# Side-chain replacements in a nanobody designed against a Pseudomonadota cupin

Target cupin sequence: MVGPSQFFTGDVRIDPVWPADSGISASGSFVTFEPGARSAWHTHPAGQQLVVTSGVGLTQQWGGLIQEVRPGDVVWCPPGIKHWHGAAPTTSMTHLAVTATAEGKNVHWLEKVTDEQYSGPRAK

Starting nanobody (VHH) sequence: QLQLVESGGGLVQAGGSMRLSCAASRNIDNTLMGWHRQAPGKQRELVAKILFSLTIIADSVKGRFTISRDNTKNTVYLQMNSLKVEDTAVYYCAAQPVGERGPYWGQGTQVTVSS

Computed backbone of the complex, before any changes:
């Protein structure tokens, strides 16, 4: 399905793999970002793990530098920490998102990532 | 096409251990691999998943079951310890390659835990 423009900039595709339920309290989805595409700032009340499967990704926690991520990298997004993730400017990126659920909640969406924020300083 | 062949099942006493294997017909380096099980009269349920270094274990078996992979053999394993009668089921290997239709399933291997 297509990532809603309310919560994403650019072209994003979401492919659900498994739902959260009583047996596993985390859902799993593959998310594909076209070049330059990214999520809005958001938090996860129970955290999120990302595993990059292809391309070059970018991720940033609030107050930190933009981290570049590549296939095989696992990114932990701690509970309650504002962050975003997306593709690099010239390469698409696909990751598996494993999003834990706390009492039926797994995400709180915030403001969009501006072009200036997206182009901010990167970690080496 | 991706073919999956499970092995290692059989009869085991409660409290015992068993390791299941799933051999894939092609490279699984970038494929979400997993184990599901189906007990008689029940729906198939997720047991474990693995992709790169990320592993997911169902709550009902956490601490007892471990999933691992050997990419050089295109094989995924399920190590089952402290087995209980309620773990009796047909165990299925599943594969979800990125960008492909799926999941692909194996034919299953029977695990029977006797008291």
């Amino acid at each position: 399905m297509v990532g809603p423009s309310q919560f994403f900039t650019g072209d994003v595709r979401i492919d659900p793999v498994w739902p959260a339920d009583s047996g596993i309290s985390a859902s799993g989805s593959f998310v594909t970002f076209e070049p330059g595409a990214r999520s809005a700032w958001h938090t996860h009340p129970a955290g999120q793990q990302l595993v990059v499967t292809s391309g070059v990704g970018l991720t940033q926690q609030w107050g930190g530098l933009i981290q570049e991520v590549r296939p095989g990298d696992v990114v932990w997004c701690p509970p309650g920490i504002k962050h975003w993730h997306g593709a690099a400017p010239t390469t698409s990126m696909t990751h598996l998102a494993v999003t834990a659920t706390a009492e039926g909640k797994n995400v709180h969406w915030l403001e969009k990532v501006t072009d200036e924020q997206y182009s901010g300083p990167r970690a080496k | 096409q991706l073919q999956l062949v499970e092995s290692g099942g059989g009869l085991v006493q409660a409290g015992g251990s068993m390791r299941l294997s799933c051999a894939a017909s092609r490279n699984i380096d970038n494929t979400l691999m997993g184990w599901h099980r189906q007990a008689p009269g029940k729906q198939r349920e997720l047991v474990a998943k693995i992709l790169f270094s990320l592993t997911i274990i169902a709550d009902s078996v956490k601490g007892r079951f471990t999933i691992s992979r050997d990419n050089t053999k295109n094989t995924v394993y399920l190590q089952m310890n402290s087995l209980k009668v309620e773990d009796t089921a047909v165990y299925y290997c599943a594969a979800q390659p990125v960008g492909e239709r799926g999941p692909y399933w194996g034919q299953g291997t029977q695990v029977t835990v006797s008291s």

The site lay mainly on the target's β-strands, around Trp18, Phe30, Val51, Thr53, Leu96 and Val98, and extended to loop residues Gly23, Ile24 and Gly72. The binder met it through all three complementarity-determining regions (CDRs) and nearby framework. Residues are numbered sequentially along each chain, not by an antibody scheme. All structures and binding outcomes were computed predictions, not measurements.

## Trial 1: F52V

Binder Phe52, in CDR2, rested against target Val51, Thr53 and Gly72. With valine in its place, binding was predicted to be far poorer. No reliable pose emerged, perhaps because valine was too short to cover this patch.

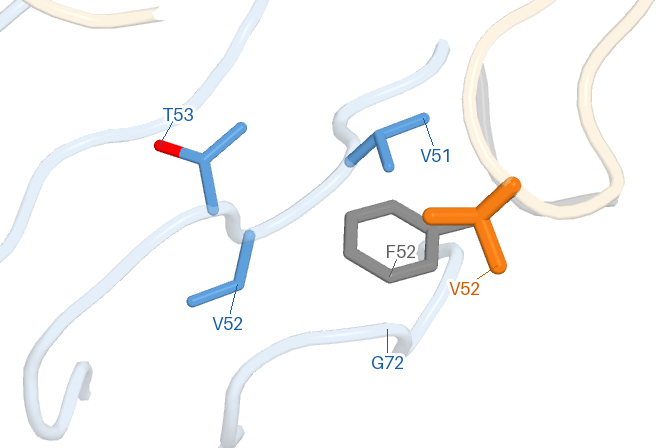
F52V overlaid on the parent pose (old side chain gray, new orange), with target Val51, Thr53 and Gly72 in blue. Dashes in these pictures mark polar contacts in a single prediction; some don't hold up in repeat predictions, and the text doesn't count them.

## Trial 2: S53W

Binder Ser53, in CDR2, only grazed target Val74. S53W appeared to impair predicted binding severely. The variant could not be placed with confidence, which suggested little room there for an indole ring.

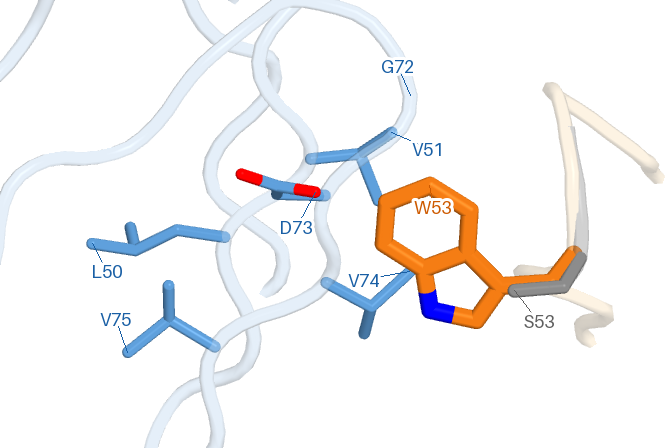
S53W overlaid on the parent pose, near target Val51, Asp73 and Val74.

## Trial 3: V98I

Binder Val98, in CDR3, contacted target Phe30 and Thr53. Versus the parent sequence, V98I was predicted to bind far worse. Its pose was uncertain; even one added carbon may have disturbed a close fit.

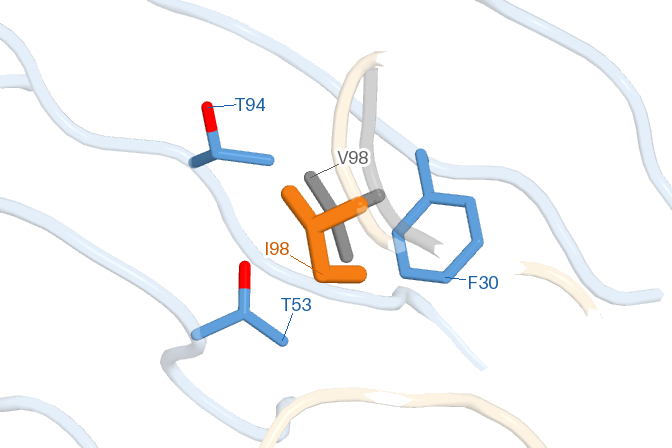
V98I with target Phe30, Thr53 and Thr94.

## Trial 4: F52Q

Glutamine replaced binder Phe52, whose ring lay on target Val51, Thr53 and Gly72. Under F52Q, modelled binding was worse. No dependable pose was found, and a flexible, polar amide probably substituted poorly for a nonpolar ring.

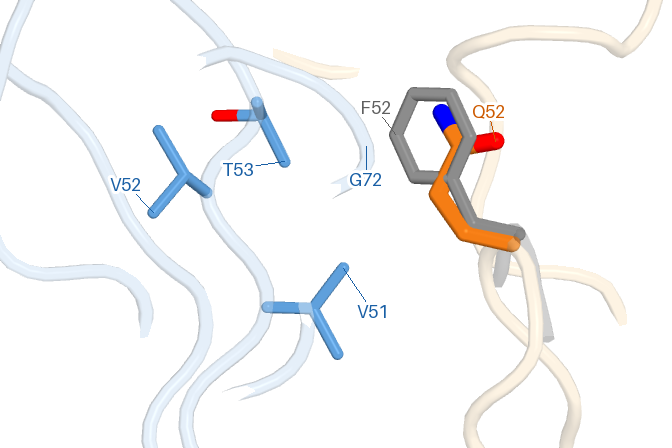
F52Q with target Val51, Thr53 and Gly72.

## Trial 5: N30Y

Binder Asn30, in CDR1, formed a hydrogen bond to the backbone of target Thr53. For the N30Y variant, computed affinity declined sharply. The binding geometry was unresolved, possibly because the bulky phenol could not fit where the small amide had.

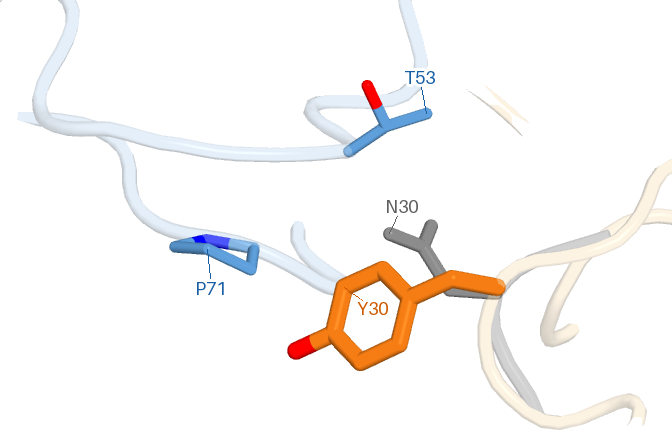
N30Y overlaid on the parent pose, near target Thr53 and Pro71.

## Trial 6: E100A

Binder Glu100, in CDR3, had no persistent contact with the target. With alanine there, binding was expected to be better, and E100A entered the parent sequence. Ala100 also lacked a stable contact, but binder Leu51 gained target Thr53 and binder Val98 gained target Thr94. The benefit was probably indirect, perhaps through a shift in how the loops sat.

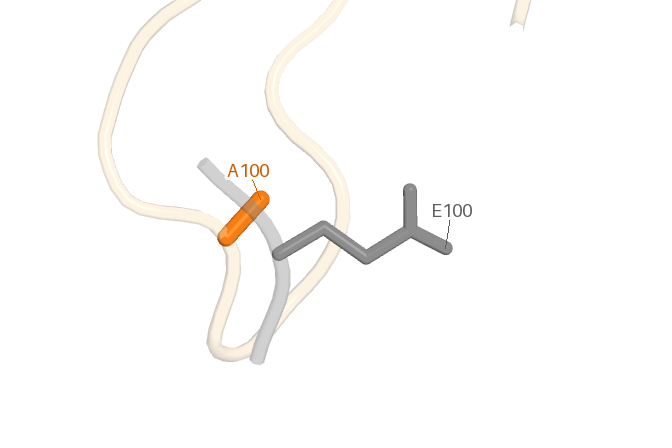
E100A, with no target residue close enough to be drawn.

## Trial 7: L51F

Binder Leu51, in CDR2, sat among target Phe30, Val51, Thr53 and Leu96. L51F appeared to weaken predicted binding. Phenylalanine kept these partners, but binder Leu46, Phe52 and Val98 lost target Trp18, Thr53 and Thr94, respectively. The larger ring may have propped the surfaces apart.

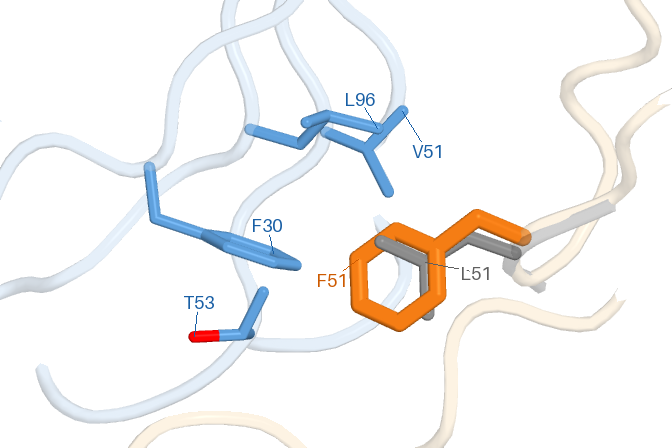
L51F with target Phe30, Val51, Thr53 and Leu96.

## Trial 8: K49Y

Binder Lys49, in CDR2, lay against target Trp18. Relative to the parent sequence, K49Y was predicted to bind far better, and it was carried forward. Tyr49 touched target Val17 as well as Trp18, although binder Phe52 lost target Thr53. An uncharged, more hydrophobic side chain probably suited this nonpolar patch, where partly burying a charge would be costly.

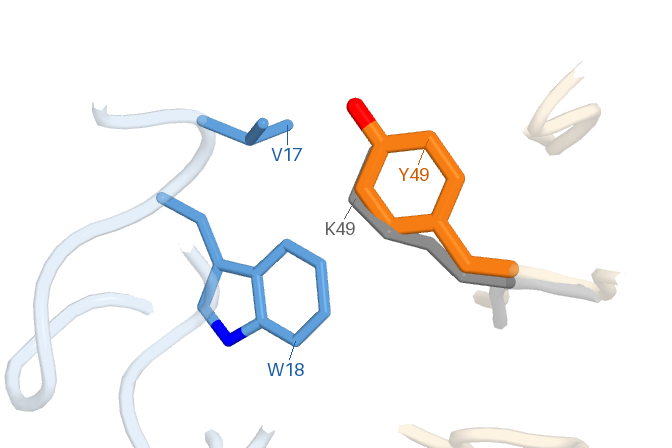
K49Y with target Val17 and Trp18.

## Trial 9: S53Y and V98Y

Binder Ser53 brushed target Val74, while binder Val98 contacted target Phe30 and Thr94. With both replaced by tyrosine, modelled binding was worse. Neither tyrosine held a steady contact, and binder Leu54 lost target Gln49. The rings may have been too large, but their effects could not be separated.

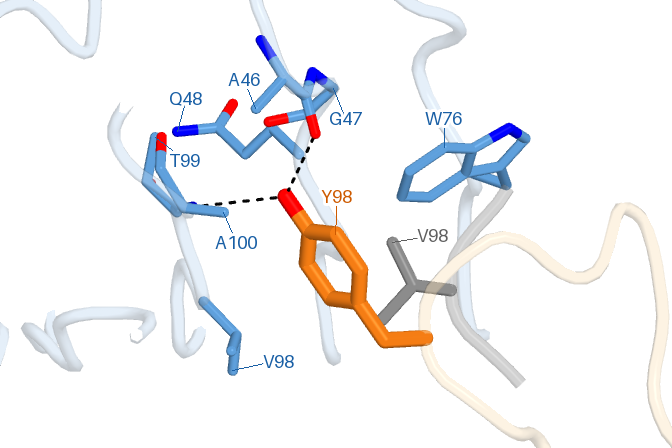
V98Y, with the parent overlaid on the new pose, near target Gln48, Trp76 and Val98.

## Trial 10: F52L

Binder Phe52 now covered target Val51 and Gly72. For the F52L variant, predicted affinity fell. Leu52 retained only target Val51, and binder Leu54 lost target Gln49. Hydrophobicity alone seemed insufficient without the ring's reach toward target Gly72.

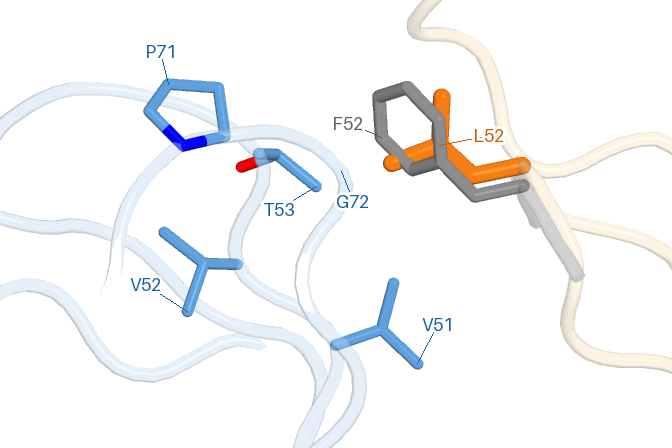
F52L with target Val51, Thr53 and Gly72.

## Trial 11: Y49V

Binder Tyr49 leaned on target Val17 and Trp18. With valine substituted, binding was expected to be comparable, and the parent sequence kept tyrosine. Val49 touched only target Trp18. Binder Leu32 gained target Trp18 and binder Phe52 regained target Thr53, while binder Leu54 lost target Gln49. The earlier gain at this position therefore probably owed more to replacing lysine with a hydrophobic residue than to aromaticity.

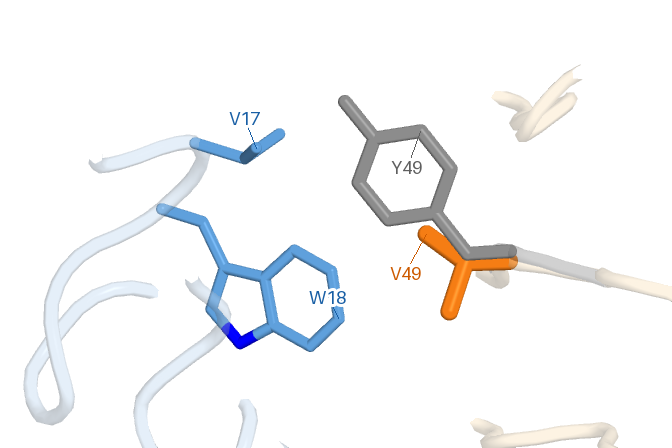
Y49V with target Val17 and Trp18.

## Trial 12: L32T and Y49P

Binder Leu32, in CDR1, contacted target Phe30 and Leu96, and binder Tyr49 contacted target Val17 and Trp18. Together, L32T and Y49P appeared to impair computed binding greatly. Thr32 met target Val17 and Phe30, and Pro49 met target Trp18 and Ile24. Among other shifts, binder Leu46 gained a backbone hydrogen bond to target Ser22. Proline may have distorted its strand, or threonine covered the nonpolar surface less well; neither was tested alone.

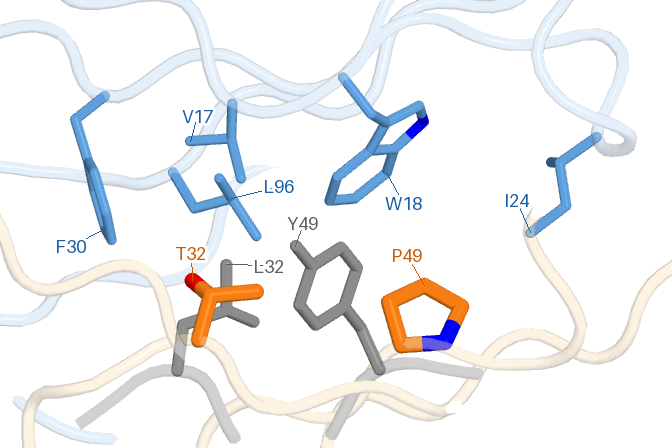
L32T and Y49P with target Val17, Trp18, Ile24, Phe30 and Leu96.

## Trial 13: L54D

Binder Leu54, in CDR2, abutted target Gln49 and Val51. Compared with the parent sequence, L54D was predicted to bind far worse. No credible pose remained, consistent with the cost of stripping water from a carboxylate beside target Val51.

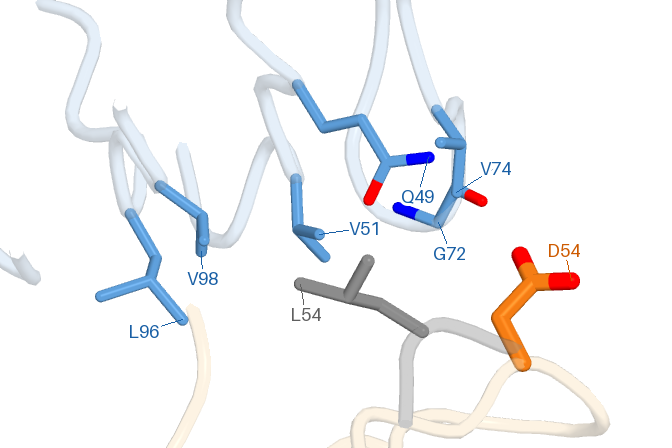
L54D with target Gln49, Val51 and Val74.

## Trial 14: I56W and A58I

In CDR2, binder Ile56 nestled among target Trp18, Ile24 and Val98, while binder Ala58 skimmed target Gly23 and Ile24. Under I56W and A58I, modelled binding was much worse. The variant had no reliable placement. Crowding by tryptophan was plausible, although this trial did not isolate it.

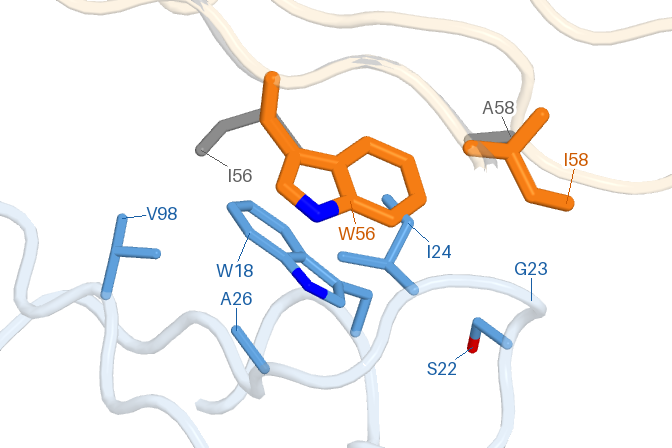
I56W and A58I overlaid on the parent pose, near target Trp18, Gly23, Ile24 and Val98.

## Trial 15: V98L

Binder Val98 bridged target Phe30 and Thr94. For the V98L variant, computed affinity declined. Leu98 kept target Thr94 but lost Phe30, suggesting that the more compact valine fitted this spot better.

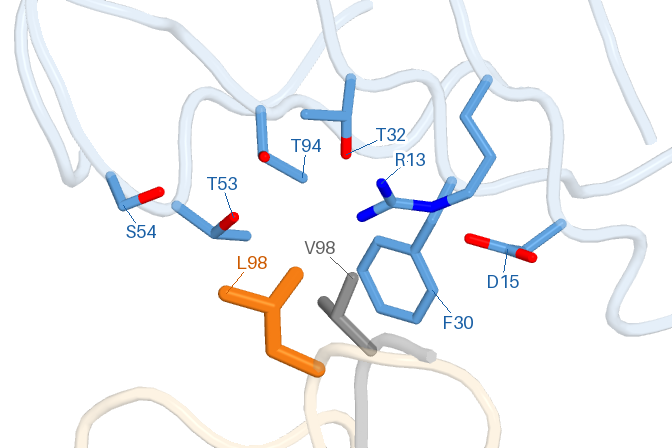
V98L with target Phe30, Thr32 and Thr94.

## Trial 16: I56Y

Binder Ile56 filled the space beside target Trp18, Ile24 and Val98. With tyrosine there, binding was predicted to be far poorer. The pose became uncertain, probably because a rigid ring with a polar tip did not fit this hydrophobic recess.

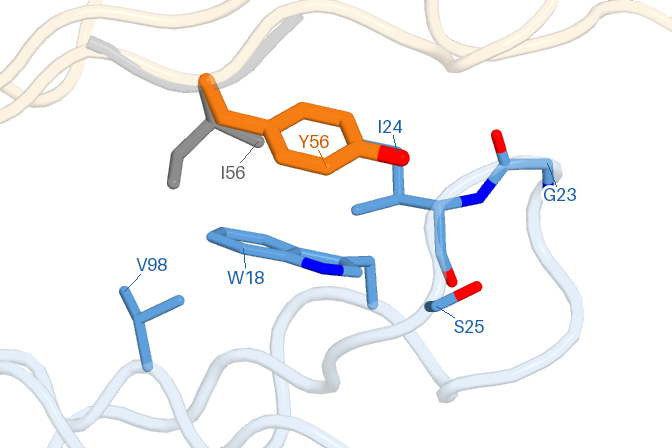
I56Y overlaid on the parent pose, near target Trp18, Ile24 and Val98.

## Trial 17: L54N and V98S

Binder Leu54 touched target Gln49 and Val51, and binder Val98 touched target Phe30 and Thr94. L54N with V98S appeared to reduce predicted binding greatly. Asn54 kept only target Val51, and Ser98 only target Phe30, although binder Phe52 and Gln96 gained target Thr53 and Phe30, respectively. Lost nonpolar surface at either or both positions was the likely cause.

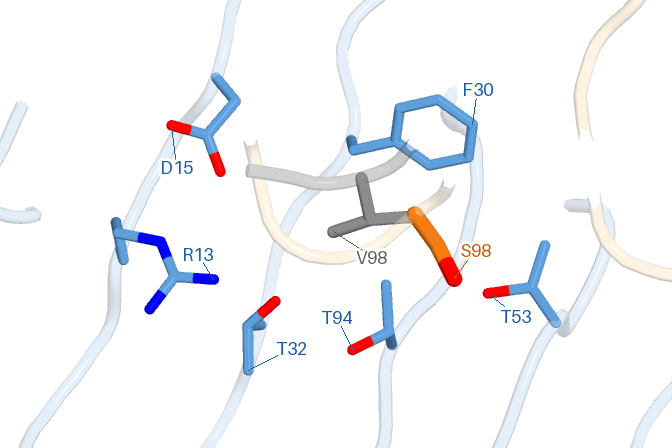
V98S with target Phe30, Thr53 and Thr94.

## Trial 18: A58T

Binder Ala58 scarcely reached target Gly23 and Ile24. Versus the parent sequence, A58T was predicted to bind about equally well, and it was not retained. Thr58 settled against target Ile24 while binder Leu46 lost that contact, so the changes may have offset each other.

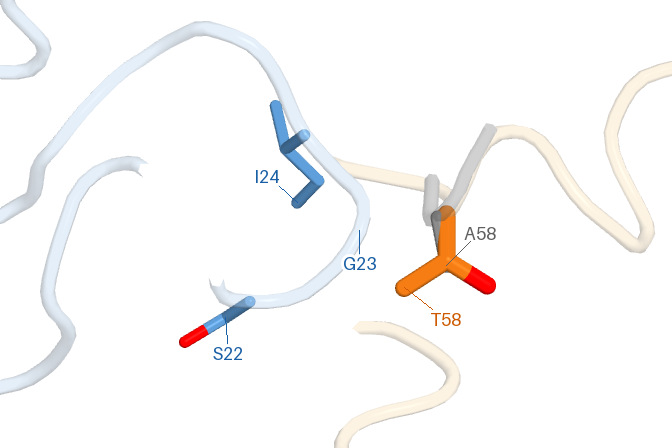
A58T with target Ser22, Gly23 and Ile24.

## Trial 19: Y49W and A58I

Binder Tyr49 lay on target Val17 and Trp18, and binder Ala58 lightly touched target Gly23 and Ile24. Under Y49W and A58I, modelled binding was better, and both were kept. Trp49 retained tyrosine's partners, Ile58 pressed against target Gly23, and binder Leu46 lost target Ile24. Greater nonpolar burial may have helped, but neither replacement could be credited alone.

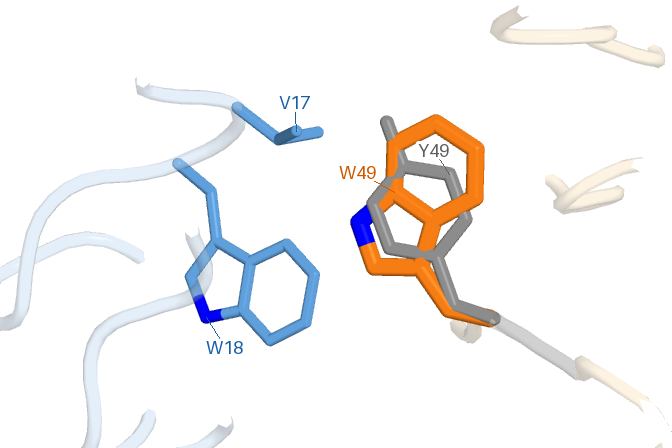
Y49W with target Val17 and Trp18.

## The design carrying K49W, A58I and E100A

The best design overall combined K49W, A58I and E100A. It had a confidently modelled interface and was predicted to bind far better than the starting nanobody.

Final sequence: QLQLVESGGGLVQAGGSMRLSCAASRNIDNTLMGWHRQAPGKQRELVAWILFSLTIIIDSVKGRFTISRDNTKNTVYLQMNSLKVEDTAVYYCAAQPVGARGPYWGQGTQVTVSS

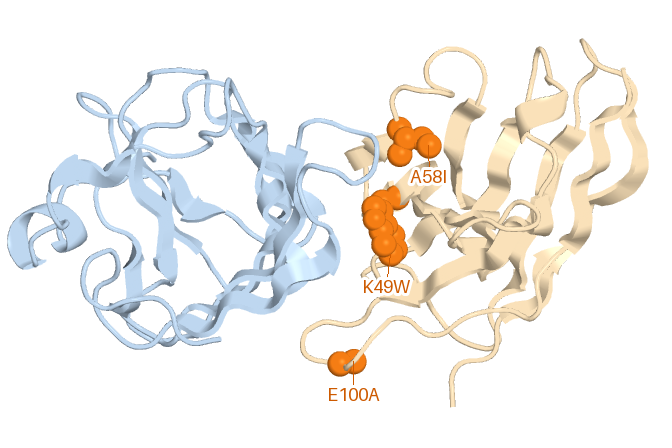
The whole final complex, with the target pale blue, the binder pale orange and side chains that differ from the start as orange spheres.

## What the target wants from a binder

The predictions favored a closely fitted hydrophobic surface centred on CDR2. Binder position 49 did best with an uncharged, hydrophobic residue against target Trp18: tyrosine and valine were comparable, and tryptophan did better when paired with Ile58. Binder Leu51, Phe52 and Leu54 surrounded target Val51, with the Phe52 ring reaching target Gly72. Binder Ile56 suited target Trp18 and Val98, while binder Leu32 and the compact binder Val98 met target Phe30. At the edge, binder Asp59 kept a backbone hydrogen bond to target Gly23, and alanine was favored over glutamate at binder position 100 despite making no steady contact.

On the binder, the predictions disfavored lysine at 49, aspartate at 54, aromatic bulk at 30, 51, 53 and 56, smaller nonaromatic residues at 52, and larger residues at 98. Proline at 49 and small polar residues at 32, 54 and 98 also fared poorly, although these were tested only in pairs.